The target was the addiction module toxin RelE from Candidatus Gottesmanbacteria, possibly a single domain of the protein. The site lay mainly on a helical face and the neighboring N-terminal strand, and the binder was an antibody Fv.

Target sequence: MELIIHTEVDAFVATLEKPTRSKWTRHLLLLEQYGKALGMPHARKITSTLSELRIRGTQEVRALYAFEQGRICILHAFLKKTQKIPAREIATAEKRRQALTMT

Starting design: VH: EVQLQQSGAELVKPGASVKLSCTASGFTLTNYHMHWVKQRPEQGLEWIGRIDLEDGSTRYDPKFQGKATITADTSSNSAYLQVSSLTSEDTAVYYCARDMGPIPVLKYWGQGTSVTVSS VL: DIQMTQTTSSLSASLGDRVTISCRASQDIDKFVNWYQQKPDGTVKLLIYYAELLRSGVPSRFSGSGSGTDYSLTISNLEQEDVATYFCQQFYSAAATFGGGTKLEIK

Here is the predicted structure of the unmutated complex.
């Protein structure tokens, strides 16, 4: 299954510390290999269309992704600051997901 | 299906330049890196460098800095490798390969282009 | 620069054998290693990525393992079609460095 990474996600990842970037790459490869079968502690479902990729460590990173048109789309990523994902982060990912289905 | 089609074999003279092409089908060139790999006769694989297909930025192995130039053209869905100041050491098969968006796992490979440098 | 070393350049084995091809990195690369097969006709294919993940469509007799600096590719139940040269490649750094390759032949 092909990975599609939103440009803003790549820009965000470039700001991370080197050990966190390595974990990011590891988690993307696990997601590519296992797809929908990837679960806790690495991933979990958030909404009917969005799932969360969980990168734990000195920097706590979350990425919101979806399965669209046979592809894995990494839509949004951020540093986790609270236990619950803020609604604005979910809205950003959902907007980007909908933009993919328009084309 | 993703396919990478490379240009045909080249027979070139020392001191000249050659420009090899790699045309993609089955995907848009954006969101990936295209890598170039050299293999001399009876030798192993050598990574030359890669181009980010979205922003055009390049990275080269130091051995190929100044020797190789990687470019891309999204309108033709193609990436290019130019090798300059050719010597017998440049006689090789050159492969293009697309990574796994953009993780340098070389998932799809072209068929290779043979370049022969003869005096 | 990260160096990748395959000390065995050539390996000869019989049909049905289990063979192991080794690769050593000059530093800890945390499983950021891939394995490629190059057939005699020049065709190159990804077999294993991230040390142990099998690419879809690759026969299950292929497997990868290792950690730190030491990695290996294992072929169980060797078949004639496995005659090829096998390359490891690190992707811990931005440079995609290959090992020297191990040529596998059937006795």

Numbering ran sequentially along each chain, not by an antibody scheme. Binder residues are marked VH or VL, and unmarked residues are the target's. Every structure, gain, loss and unchanged result below was estimated by computation rather than measured.

In the starting model, VH I103 and VL Y49, Y50, L53 and F91 gathered around the target's L29. Salt bridges flanked this hydrophobic patch, joining VH R98 to E2, VH K107 to E2 and E32, and VL D30 to R26.

The first candidate, V to L at position 105 of VH, was predicted to be strongly deleterious relative to the starting design. The valine had only grazed L29, and with leucine the Fv could not be placed reliably. The longer, differently branched side chain may not have fitted, but the contacts did not establish a cause.

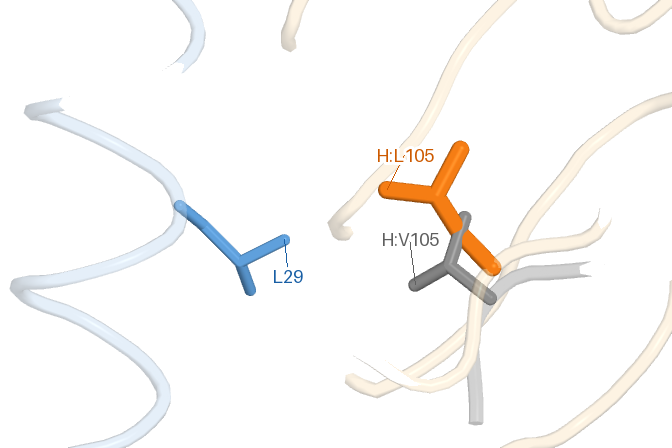
VH V to L at position 105, with the old side chain in gray, the new one in orange and target L29 in blue. Only one of the repeated predictions is pictured each time, with dashes for its possible hydrogen bonds; only those that persist from model to model count as bonds in the text.

The next candidate combined N to F at position 31 of VH with Y to F at position 49 and Y to H at position 50 of VL. It underperformed badly in silico. VH N31 had lightly contacted I4 and I5, while VL Y49 had hydrogen-bonded to E32 and Q33, and VL Y50 to R26. No dependable complex emerged, and the loss could not be assigned to any one substitution.

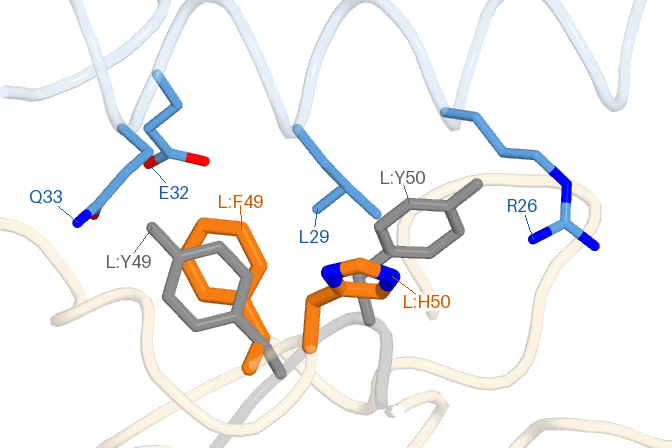
VL Y to F at position 49 and Y to H at position 50, with target R26, L29, E32 and Q33.

Y to M at position 32 and R to V at position 98 of VH, together with Y to W at position 50 of VL, were computed to be highly unfavorable. VH Y32 and R98 had both made polar contacts with E2, and VL Y50 had rested against R26 and L29. Leaving an acidic group short of partners was a plausible cost, as was the bulkier ring, but the binding geometry was too uncertain to tell.

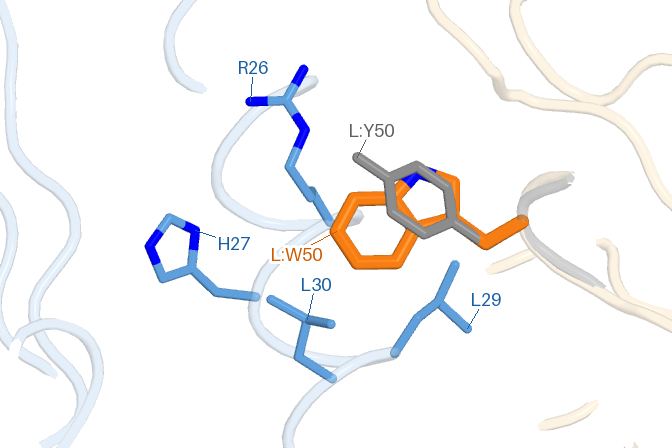
VL Y to W at position 50, laid onto the earlier design's pose, with target R26, H27, L29 and L30.

On its own, Y to M at position 49 of VL was predicted to be neutral. This framework tyrosine had leaned on L29 and hydrogen-bonded to E32 and Q33, whereas methionine only skimmed them. VH M100 gained contact with L29, which may have offset the loss.

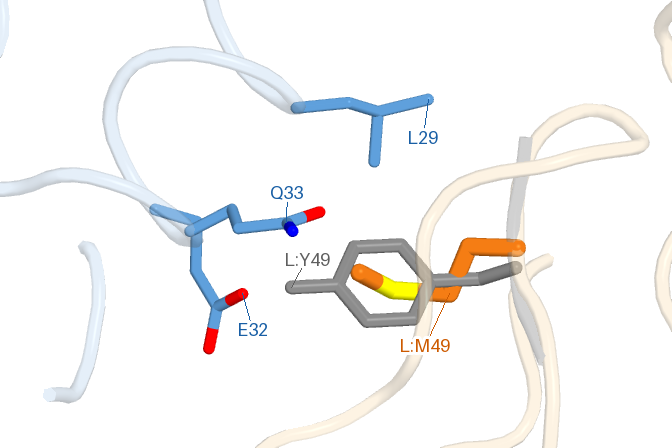
VL Y to M at position 49, with target L29, E32 and Q33.

A candidate carrying Y to H at position 32 of VH, plus Y to D at position 49 and L to V at position 54 of VL, roughly matched the starting design in silico. VH H32 kept the hydrogen bond to E2, and VL V54 kept a backbone hydrogen bond to Q33. VL D49 put a negative charge near E32, but a new salt bridge from VL R55 to E32 and contact between VH P102 and I5 possibly compensated. The starting design remained the best design so far.

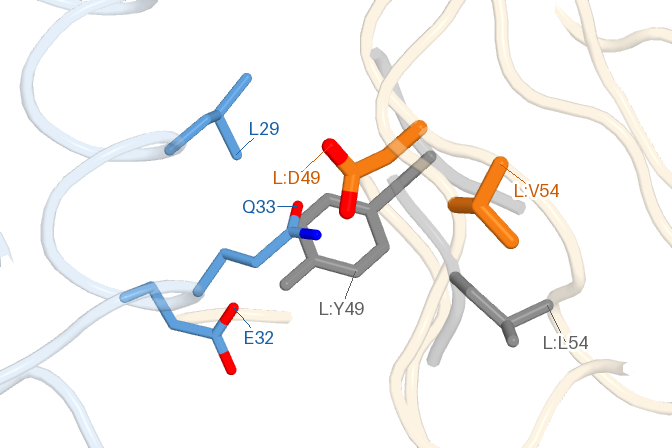
VL Y to D at position 49 and L to V at position 54, with target L29, E32 and Q33.

Y to F at position 32 of VH was predicted to be beneficial. Removing the hydroxyl gave up the hydrogen bond to E2, and the ring settled against I4 instead. Covering this nonpolar strand residue was apparently worth more than a polar contact that water could replace. The candidate became the best design so far.

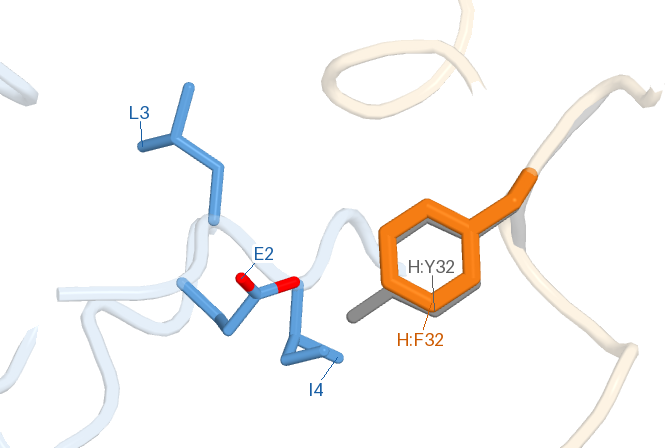
VH Y to F at position 32, with target E2, L3 and I4.

On that background, Y to H at position 49, Y to H at position 50 and L to V at position 54, all in VL, were computed to be neutral and were not kept. Like the tyrosines, both histidines contacted L29. VL H49 held Q33 but lost the hydrogen bond to E32, which gained VL R55 as a partner. New hydrogen bonds ran from VL H50 to R26 and from the VL V54 backbone to Q33. These gains seemed to be cancelled as VL L53 left L29 and Q33, and VH N31 lost its bond to the I5 backbone.

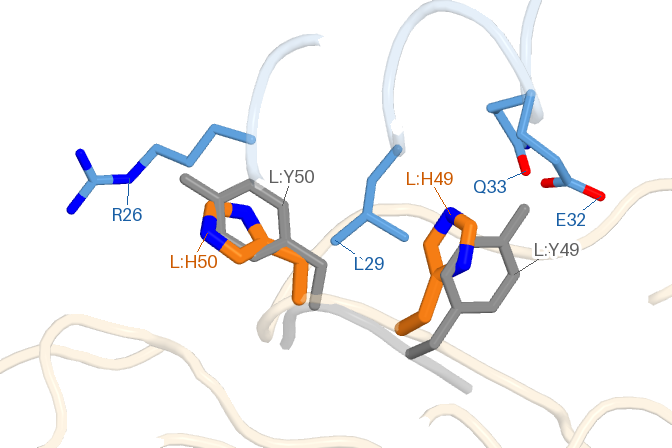
VL Y to H at positions 49 and 50, with target R26, L29, E32 and Q33.

N to D at position 31 and R to S at position 98 of VH, with L to V at position 54 of VL, were predicted to be severely deleterious. VH N31 had hydrogen-bonded to the backbone of L3 and I5, and VH R98 had paired with E2. The candidate had no trustworthy placement. Since VL V54 had appeared in neutral combinations, suspicion fell on the VH pair, which made the binder more negative near an acidic part of the target.

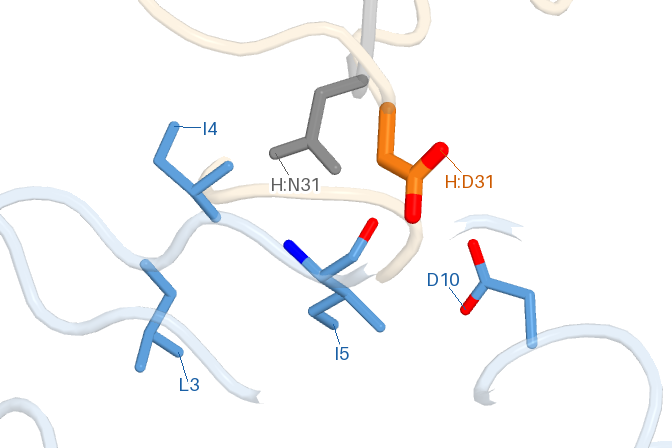
VH N to D at position 31, laid onto the earlier design's pose, with target L3, I4, I5 and D10.

With P to K at position 102 of VH, the candidate outperformed the best design so far in silico. The proline had lain against I5, while the lysine formed a salt bridge with D10. Its long, positive side chain probably suited this acidic edge well enough to outweigh the loss of the bond between VH N31 and the I5 backbone. VH K102 was carried forward alongside VH F32.

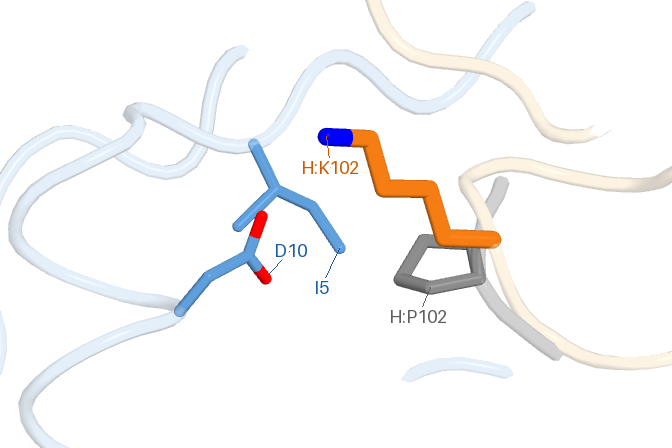
VH P to K at position 102, with target I5 and D10.

Tested alone, Y to H at position 49 of VL made no appreciable computed difference and was set aside. Histidine preserved the contact with L29 but not the hydrogen bonds to E32 and Q33, and VL L53 slipped off L29. VL R55 again paired with E32, suggesting that a neighbor could take over the tyrosine's polar role.

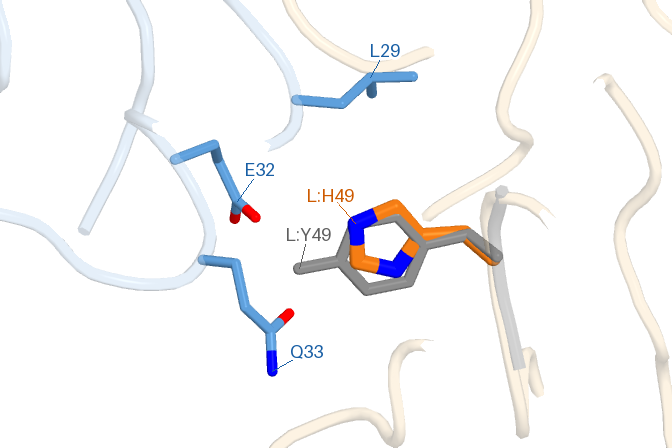
VL Y to H at position 49, with target L29, E32 and Q33.

Y to W at position 50 of VL, this time in isolation, was computed to be unfavorable. Both rings rested on R26 and L29, so the local contacts did not explain the decline. Elsewhere, VH E54 came close to the like-charged D10, perhaps because the larger ring shifted the Fv.

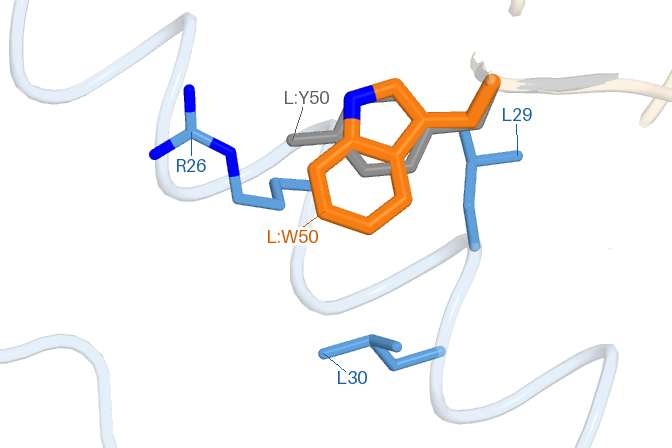
VL Y to W at position 50, with target R26, L29 and L30.

The candidate with I to D at position 103 of VH underperformed by a wide margin in silico. Isoleucine had nestled among T25, L28 and L29, and with aspartate no credible arrangement was found. The likely cause was the cost of burying a charge on a largely nonpolar surface while also giving up hydrophobic contact.

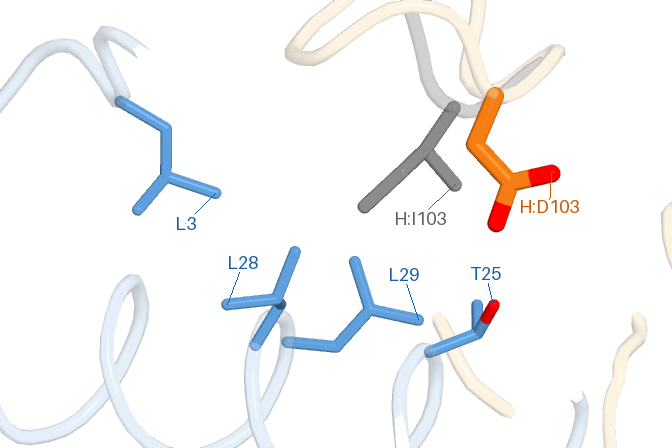
VH I to D at position 103, laid onto the earlier design's pose, with target L3, T25, L28 and L29.

E to A at position 54 and I to M at position 103 of VH, with Y to K at position 92 of VL, were predicted to be neutral and were not adopted. VH A54 dropped a hydrogen bond to T7, and VL K92 traded the tyrosine's contact with K18 for a glancing one with S22. VH M103 still covered T25, L28 and L29, which suggested that hydrophobic character mattered more there than exact shape.

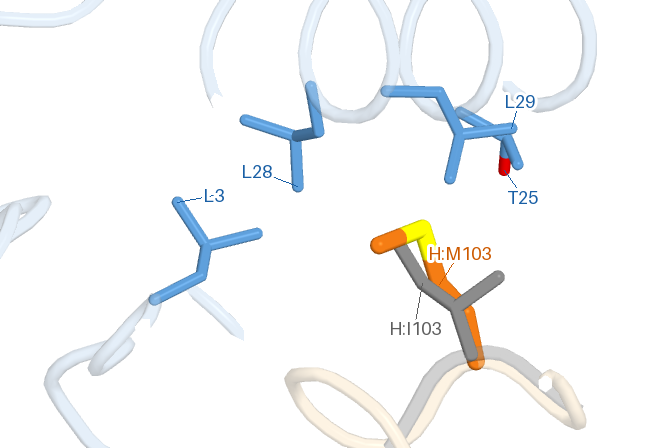
VH I to M at position 103, with target L3, T25, L28 and L29.

M to I at position 100 and G to A at position 101 of VH, with A to P at position 95 of VL, were computed to be favorable. VH I100 added L29 to the methionine's contact with E32, and VH A101 sat against L3 and I5, which glycine had hardly reached. Neither residue at VL position 95 engaged the target steadily. VH V105 closed onto L29 and VH N31 regained its bond to the I5 backbone, although VH K107 let go of E2. Closer nonpolar packing was a reasonable explanation, but no substitution was isolated. All three entered the best design so far.

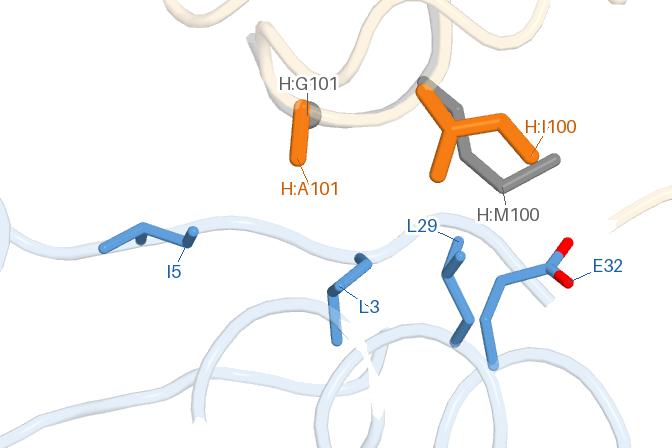
VH M to I at position 100 and G to A at position 101, with target L3, I5, L29 and E32.

L to I at position 29 and E to G at position 54 of VH, with L to F at position 53 of VL, left performance in silico about level and were not retained. VH position 29 had no lasting target contact either way, and VL F53 covered L29, L30 and Q33 as leucine had. VH G54 removed the like charge near D10, and VH K107 regained E2. Possibly in balance, VH I100 left L29 and VH N31 lost its bond to I5. VL Y49 now leaned on E32, exchanging its hydrogen bond there for one to the Q33 backbone.

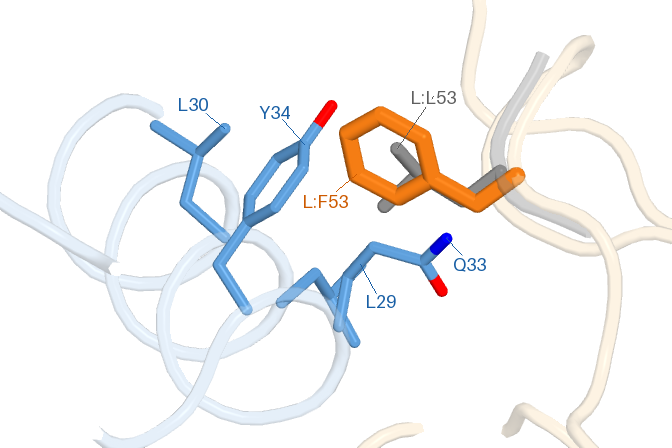
VL L to F at position 53, with target L29, L30, Q33 and Y34.

I to N at position 100 of VH was predicted to be deleterious. Asparagine hydrogen-bonded to E32 but gave up the isoleucine's contact with L29. VH V105 also withdrew from L29, and VL Y49 lost its bond to E32. The new polar contact apparently could not repay the loosened hydrophobic cluster, and VH I100 stayed.

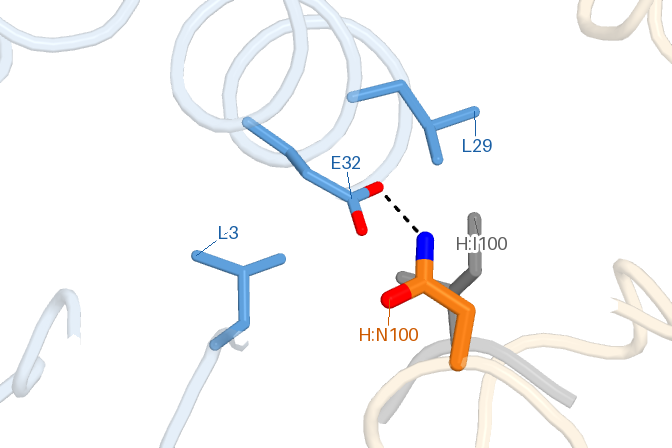
VH I to N at position 100, with target L3, L29 and E32.

The best design overall carried VH F32, I100, A101 and K102, and VL P95. It far outperformed the starting design in silico, and its interface was predicted with confidence.

Final design: VH: EVQLQQSGAELVKPGASVKLSCTASGFTLTNFHMHWVKQRPEQGLEWIGRIDLEDGSTRYDPKFQGKATITADTSSNSAYLQVSSLTSEDTAVYYCARDIAKIPVLKYWGQGTSVTVSS VL: DIQMTQTTSSLSASLGDRVTISCRASQDIDKFVNWYQQKPDGTVKLLIYYAELLRSGVPSRFSGSGSGTDYSLTISNLEQEDVATYFCQQFYSAPATFGGGTKLEIK

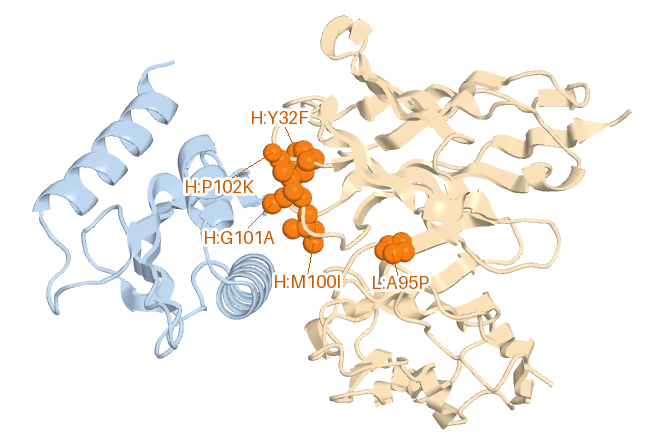
The whole final complex, with the target in pale blue, the binder in pale orange and the side chains that differ from the start as orange spheres.

Taken together, the predictions favored a hydrophobic cluster around L29, built from VH I100, I103 and V105 and VL Y50, L53 and F91. Along the strand from L3 to I5, they favored phenylalanine at VH position 32, a backbone-bonding asparagine at VH position 31 and, as part of a combination, alanine at VH position 101. The acidic rim suited positive partners, with VH R98 at E2 and VH K107 at E32. Lysine was also favored at VH position 102, although its salt bridge to D10 was not among the final contacts. VL position 49 tolerated methionine or histidine despite the tyrosine's hydrogen bonds. The predictions argued against an acidic residue at VH position 103, a small polar one at VH position 100, extra bulk at VH position 105 or VL position 50, and combinations that removed VH R98.